# Side-chain swaps in a minibinder against a bacterial cupin

The target is a bacterial cupin type-2 domain-containing protein.

Target sequence: MIQSCLRAAAFAALLTNAAAHEMKGGAAAGTSGDATAALVFDHALPNVPGKSLRAVLVTYGPGGASPAHTHARSAFITATVLEGAIRSRVNDGPERVYRAGESFTEMPGDRHPVSANASATEPARLLAVFVLDSDETSLTTPIR

Starting binder sequence: SDDYEELAKVLLQLAYEILEEVDDPDEKHVDYGEKIFRKVFKVLGGKDNPDALEKYAKKFRAGLAKKIREKRKKQ

Structure prediction before any mutation:
Amino acid sequence: MIQSCLRAAAFAALLTNAAAHEMKGGAAAGTSGDATAALVFDHALPNVPGKSLRAVLVTYGPGGASPAHTHARSAFITATVLEGAIRSRVNDGPERVYRAGESFTEMPGDRHPVSANASATEPARLLAVFVLDSDETSLTTPIR
Amino acid sequence: SDDYEELAKVLLQLAYEILEEVDDPDEKHVDYGEKIFRKVFKVLGGKDNPDALEKYAKKFRAGLAKKIREKRKKQ
């Protein structure tokens, strides 16, 4: 159980507060277009009481995109492109293409209106690492 | 106890979990991991502790590089 089943379990548990089935919460980050999101790490921070480190691996098929969203209110996020190229805009800043090895940062309260695969032919993967209050249960919230 | 050492262990554990999701890890993933380590460590107090940051970034990089080499040998 421990960890070799994480691919399926992480997909199923990404969107729930209690590691319940994904179908229970309905907060799947990856239901828009050809994008999927998996919570691949969740650990309390030993040197900062009340804070946790969480990581979400977002996989975009060609042309895939996440919906416009915000993150948990307390969250600091550093996102690094692991594969391919991601088009991203934070707040009202410039839209930019980030390639493998490049990263961008989101501060608490930031909006993320554009996050998408920059390629119509190749997949892309983005690792988002969150530092946030441990009691926050929702990592993303769609915005209109 | 050394809270920075425990933080570094948590970050290395994250890197190991990410490696399970990467199909063909190589030395570029060591660079990506170290970059993430440094950003998170700085946010969590390492900005005020440059000697600790360098000490634990070196240990992190070495551990991740070793893990990637071990994973590649099993192919």

All structures and binding effects here are computed rather than measured, so they may be mistaken.

## Leu7 to Phe and Glu21 to Asp

The first mutant combines Leu7 to Phe with Glu21 to Asp, and predicted binding is greatly reduced. Both positions lie in the binder's first helix. In the starting design, Leu7 rests against the target's loop residue Asn47, while Glu21 lies on the target's Val40 and Leu57 and makes a backbone hydrogen bond to its Arg125.

The mutant has no reliable modelled pose. Phenylalanine may crowd the loop, or the shorter aspartate may bring its charge too close to a nonpolar surface, but the two effects cannot be separated. The starting design remains the running best.

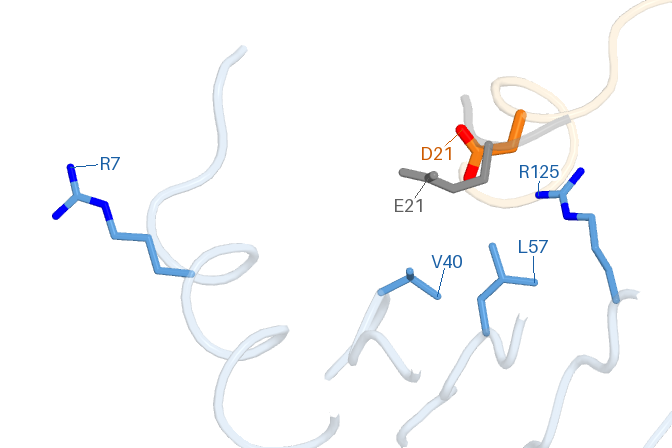
Glu21 to Asp beside the target's Val40, Leu57 and Arg125, with the old side chain in gray, the new one in orange and target residues in blue. Throughout, dashed lines are the polar contacts of just the one model drawn; the text follows the consensus of the predictions, so the two can differ.

## Glu21 to Trp

Swapping Glu21 to Trp improves predicted binding. Tryptophan meets the same target residues as glutamate, Val40 and Leu57, and the backbone hydrogen bond to Arg125 persists. The likely difference is the quality of the packing: a broad, uncharged ring suits two aliphatic side chains better than a carboxylate, which is costly to remove from water. This mutant becomes the running best.

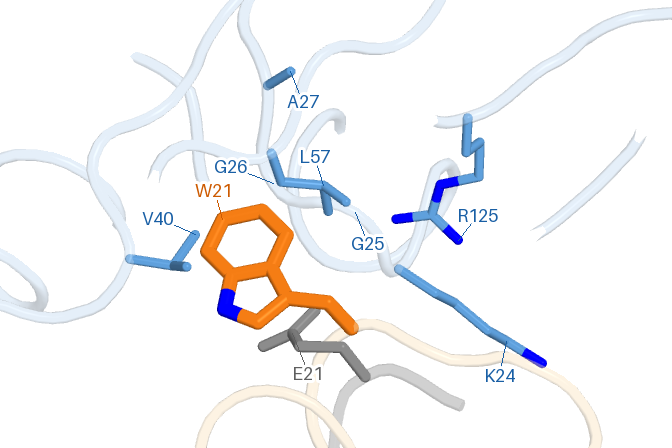
Glu21 to Trp, with the target's Val40, Leu57, Arg125 and the stretch from Lys24 to Ala27.

## Tyr32 to Met

With Tyr32 to Met, in the binder's second helix, predicted binding is reduced. Both side chains lie against the target's Leu82, Ala100 and Gly101, so no lost partner accounts for the result. A flat, rigid ring may cover the small alanine and glycine more effectively than a flexible methionine does. Tyr32 stays.

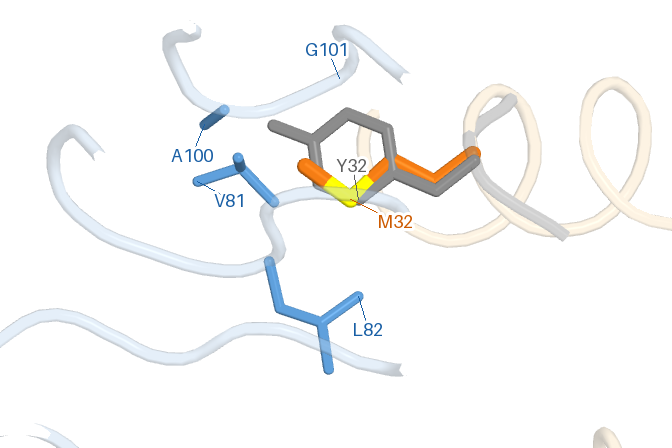
Tyr32 to Met near the target's Val81, Leu82, Ala100 and Gly101.

## Asp3 to Ala

Predicted binding is essentially unchanged by Asp3 to Ala. Aspartate, near the start of the first helix, leans on the target's Asn47, whereas alanine only grazes it. This peripheral contact appears to contribute little. The running best keeps Asp3.

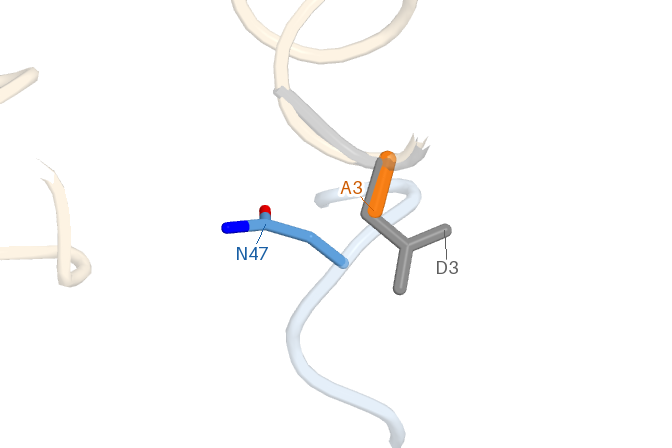
Asp3 to Ala next to the target's Asn47.

## Val22 to Gln

The swap of Val22 to Gln sharply reduces predicted binding. This position lies in the loop after the binder's first helix, where valine makes only glancing contact with the target's Arg125. Glutamine brushes both Arg125 and Leu82.

The larger changes occur elsewhere. The binder's Trp21 loses its backbone hydrogen bond to Arg125, and its Leu7 leaves the target's Asn47. The binder's Lys39 moves off the target's Thr78 to pack against and hydrogen-bond with Ser103. Valine may therefore help to shape the loop and seat the binder, and it is retained.

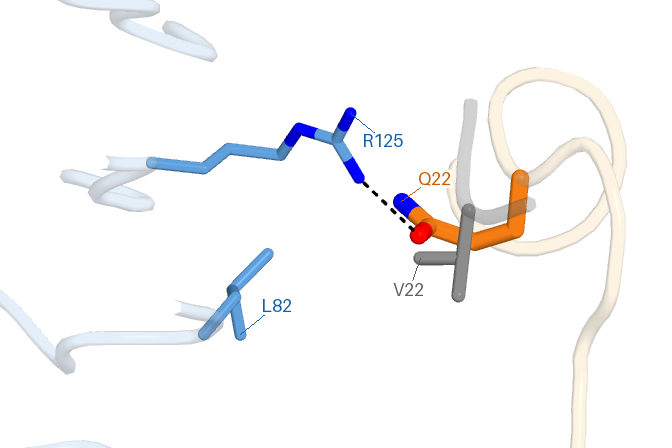
Val22 to Gln beside the target's Leu82 and Arg125.

## Gln13 to Val and Leu14 to Phe

Together, Gln13 to Val and Leu14 to Phe leave predicted binding much reduced. In the running best, both residues touch the target's Phe41 from the middle of the first helix, and Leu14 also reaches its Leu53 and Val129.

No dependable pose emerges for the mutant. A phenyl ring could be too bulky for the hydrophobic space that leucine fills, and valine, which branches close to the backbone, is less favorable in a helix than glutamine. Either or both could be responsible, and neither swap is kept.

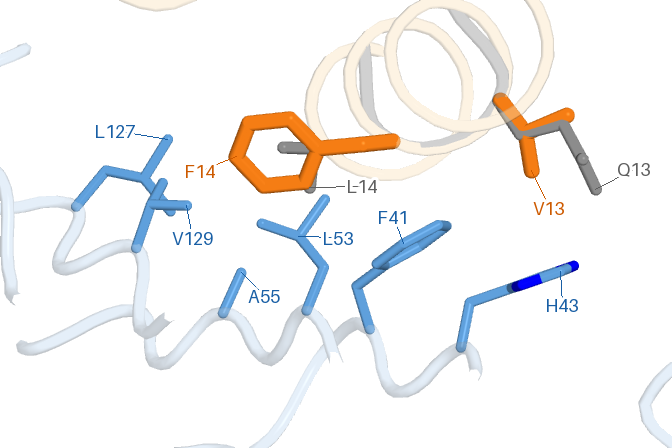
Gln13 to Val and Leu14 to Phe, overlaid on the earlier design's pose near the target's Phe41, His43, Leu53, Ala55, Leu127 and Val129.

## Glu17 to Phe

Changing Glu17 to Phe causes a large reduction in predicted binding. Glutamate lies against the target's Phe41, one helical turn beyond the binder's Leu14. Pairing two aromatic rings might seem attractive, but the mutant cannot be placed on the target with confidence. There are thus no trustworthy contacts to explain the loss, although a rigid ring may fit poorly where a flexible chain can adapt. The swap is discarded.

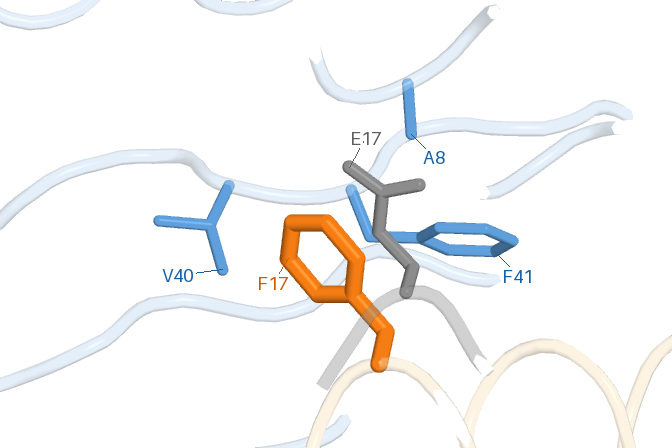
Glu17 to Phe with the target's Ala8, Val40 and Phe41.

## Glu17 to Lys

When the swap is Glu17 to Lys, predicted binding is improved. Lysine keeps the contact with the target's Phe41, and the gain comes even though the binder's Ile18 no longer packs against the target's Val40.

Lysine's methylene groups can lie along an aromatic ring while its charged tip stays in water. The reversal of charge may also help, though no new salt bridge appears to confirm this. The mutant, carrying Lys17 and Trp21, is now the running best.

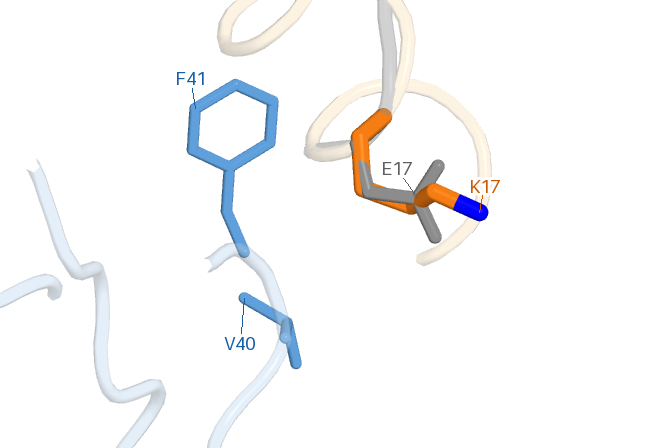
Glu17 to Lys alongside the target's Val40 and Phe41.

## Glu6 to Gln

Replacing Glu6 with Gln reduces predicted binding. The two side chains are almost the same shape, and both rest on the target's Pro46 from the early part of the first helix. The contacts offer no explanation. The negative charge may be useful in this design, perhaps because acidic residues tend to stabilize the amino-terminal end of a helix. Glu6 remains.

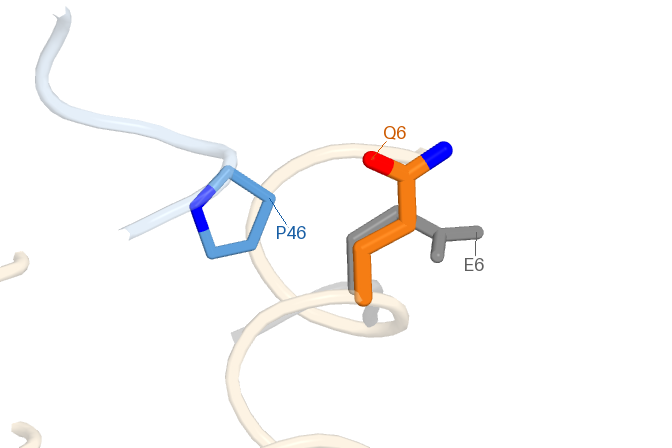
Glu6 to Gln against the target's Pro46.

## Gln13 to Ile

For Gln13 to Ile, predicted binding is strongly reduced. Isoleucine still touches the target's Phe41, but on the second helix the binder's Lys39 loses its packing against the target's Phe76 and Thr78, which suggests that the binder sits differently.

Like the valine tried here earlier, isoleucine is nonpolar and branches at its beta carbon. Both results are consistent with a preference for an unbranched, polar residue, although only this mutant tests the position alone. The running best keeps Gln13.

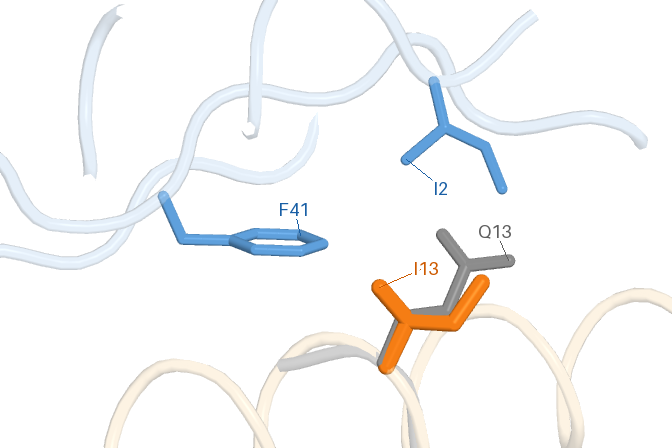
Gln13 to Ile near the target's Ile2 and Phe41, with the old binder overlaid on the new pose.

## Glu6 to Phe and Tyr32 to Gln

A mutant with both Glu6 to Phe and Tyr32 to Gln shows greatly reduced predicted binding. Glu6 ordinarily meets the target's Pro46, and Tyr32 covers its Leu82, Ala100 and Gly101. The new pose is too uncertain to say what replaces these contacts.

The mutant gives up both the charge at position 6 and the ring at position 32. Each loss has already been unfavorable with a different substitute, but their shares here are unknown. Neither swap is carried forward.

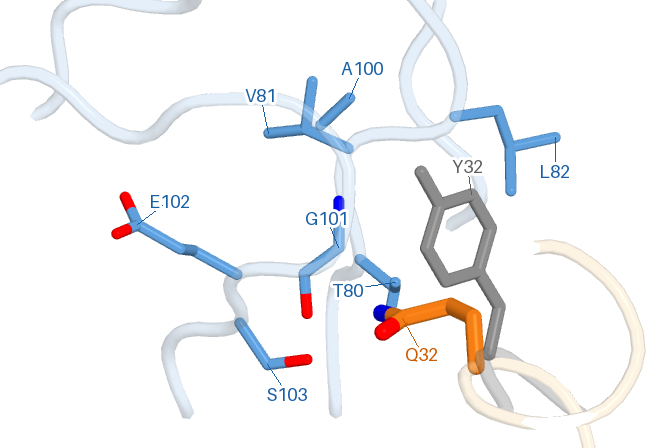
Tyr32 to Gln, overlaid on the earlier design's pose near the target's Thr80, Leu82, Ala100, Gly101 and Ser103.

## Ile18 to Val and Trp21 to His

Pairing Ile18 to Val with Trp21 to His improves predicted binding. Valine keeps isoleucine's contact with the target's Leu127. Histidine, like tryptophan, lies on the target's Val40 and Leu57, with the backbone hydrogen bond to Arg125 intact. In addition, the binder's Leu14 now reaches the target's Ala55.

Both swaps trim a side chain while preserving its general shape, branched at position 18 and a flat ring at position 21. The smaller pair may let the helix settle closer to the target's strands, though neither swap can be credited alone. Both join Lys17 in the new running best.

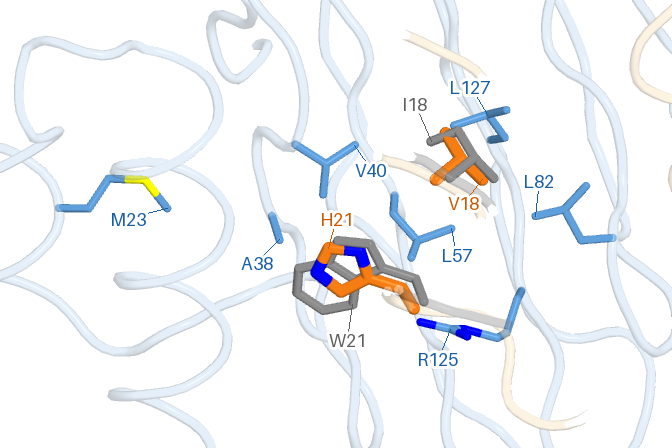
Ile18 to Val and Trp21 to His among the target's Val40, Leu57, Leu82, Arg125 and Leu127.

## Val22 to Gln alongside Lys17, Val18 and His21

Made in the current running best, Val22 to Gln reduces predicted binding, though less severely than before. Glutamine again skims the target's Leu82 and Arg125, where valine only skims Arg125. This time no contacts change elsewhere, so the interface does not account for the loss. A cost in two backgrounds supports the idea that valine serves the binder's own loop structure, and Val22 stays.

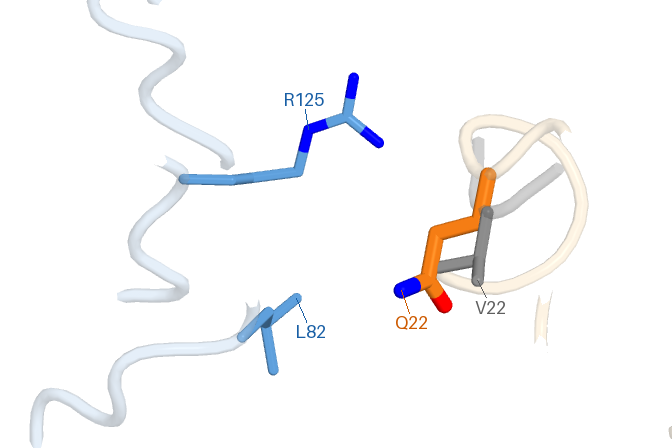
Val22 to Gln with the target's Leu82 and Arg125.

## Leu11 to Tyr

Predicted binding is reduced by Leu11 to Tyr. Either residue packs from the first helix onto the target's Leu53. With tyrosine, however, the target's Asn47 loses both its contact with the binder's Leu7 and its hydrogen bond to the backbone of the binder's Leu44. The larger side chain may push this end of the binder away from the target's loop. Leu11 is retained.

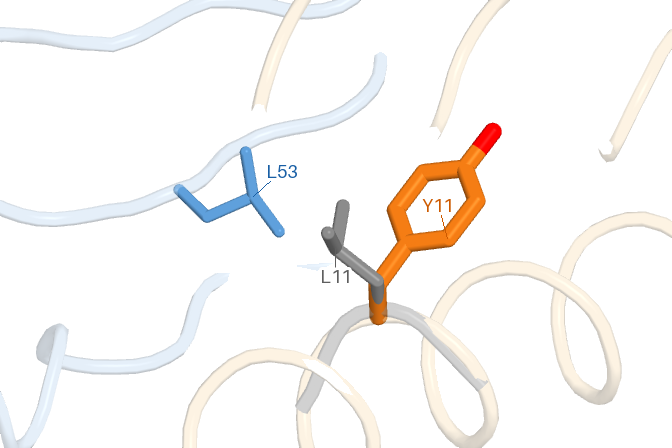
Leu11 to Tyr beside the target's Leu53, with the old binder overlaid on the new pose.

## Val10 to Ile

The conservative swap Val10 to Ile leaves predicted binding about the same. Valine sits among the target's Phe41, His43 and Pro46, and the longer isoleucine also reaches Leu45. Meanwhile, the binder's Leu7 and Leu44 lose their packing and backbone hydrogen bond, respectively, to the target's Asn47. The gain and the losses may roughly cancel. The running best keeps Val10.

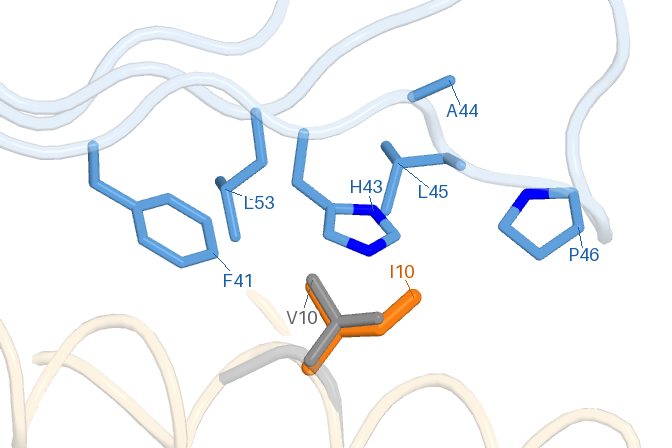
Val10 to Ile surrounded by the target's Phe41, His43, Leu45, Pro46 and Leu53.

## Glu6 to Gln and Leu14 to Met

With Glu6 to Gln and Leu14 to Met together, predicted binding is effectively unchanged. Glutamine stays on the target's Pro46, and methionine takes over leucine's contacts with the target's Phe41, Leu53, Ala55 and Val129. Its flexible, nonpolar chain appears able to fill the same space.

Glu6 to Gln was unfavorable alone in an earlier design. Methionine may offset that cost, or the cost may be smaller in this background. Neither swap is adopted.

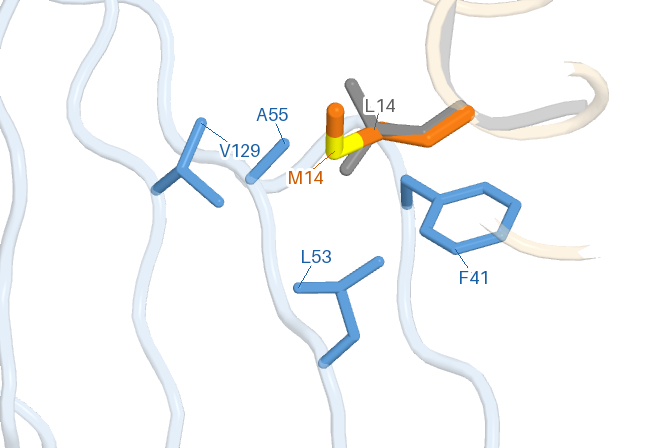
Leu14 to Met among the target's Phe41, Leu53, Ala55 and Val129.

## Leu7 to Val

Shortening Leu7 to Val leaves predicted binding much as it was. Leucine packs against the target's Asn47, whereas valine meets the neighboring Pro46. This edge of the interface seems to accept either aliphatic side chain, with one loop contact standing in for another. Leu7 stays in the running best.

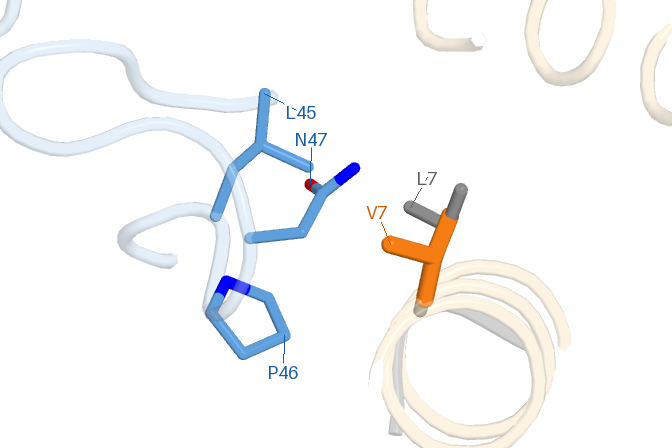
Leu7 to Val by the target's Leu45, Pro46 and Asn47.

## Lys17 to Gln and His21 to Asn

Combining Lys17 to Gln with His21 to Asn reduces predicted binding by a wide margin. Lysine packs against the target's Phe41, but glutamine only grazes Phe41 and Val40. Asparagine keeps histidine's contact with the target's Leu57 and the backbone hydrogen bond to Arg125, yet no longer packs on Val40.

Both shorter amides appear to leave this nonpolar patch less well covered, and the positive charge at position 17 is lost too. The damage cannot be assigned to either swap alone, and both are dropped.

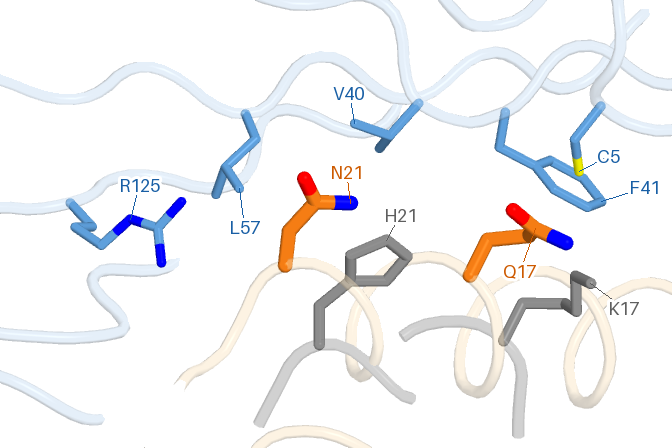
Lys17 to Gln and His21 to Asn near the target's Val40, Phe41, Leu57 and Arg125.

## The resulting design

The best design overall carries Glu17 to Lys, Ile18 to Val and Glu21 to His. Its predicted binding is greatly improved over the starting design, and its interface is modelled with confidence.

Final binder sequence: SDDYEELAKVLLQLAYKVLEHVDDPDEKHVDYGEKIFRKVFKVLGGKDNPDALEKYAKKFRAGLAKKIREKRKKQ

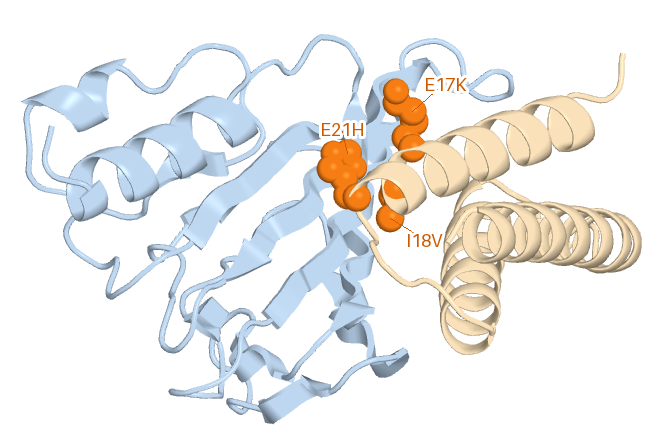
The whole final complex, with the target in pale blue, the binder in pale orange and the side chains that differ from the start as orange spheres.

## What this target wants from a binder

The predictions favor moderately sized aliphatic residues where the first helix crosses the target's hydrophobic strands. The binder's Val10, Leu11, Leu14 and Val18 cover the target's Phe41, Leu53, Ala55, Leu127 and Val129. Isoleucine is tolerated at position 10, as is methionine at 14 when paired with Gln6.

Beside the target's Phe41, the preference is for long, flexible side chains with polar tips, glutamine at binder position 13 and lysine at 17. Position 21 does best with a flat ring over the target's Val40 and Leu57, either tryptophan or, together with Val18, histidine. Its backbone hydrogen bond to Arg125 survives several side-chain changes.

On the second helix, Tyr32 is favored over the target's Leu82, Ala100 and Gly101. The binder's Lys35, Ile36, Lys39, Val43 and Leu44 complete the modelled interface, but their preferences are untested. Near the target's Pro46 and Asn47, binder positions 3 and 7 accept smaller residues, while glutamate is the safer choice at 6.

The predictions argue against tyrosine at binder position 11, isoleucine at 13, phenylalanine at 17, methionine at 32 and glutamine at 22, even though that loop position scarcely meets the target. Phenylalanine at 6, 7 or 14 and short polar residues at 21 are also suspect, but that evidence comes only from paired swaps.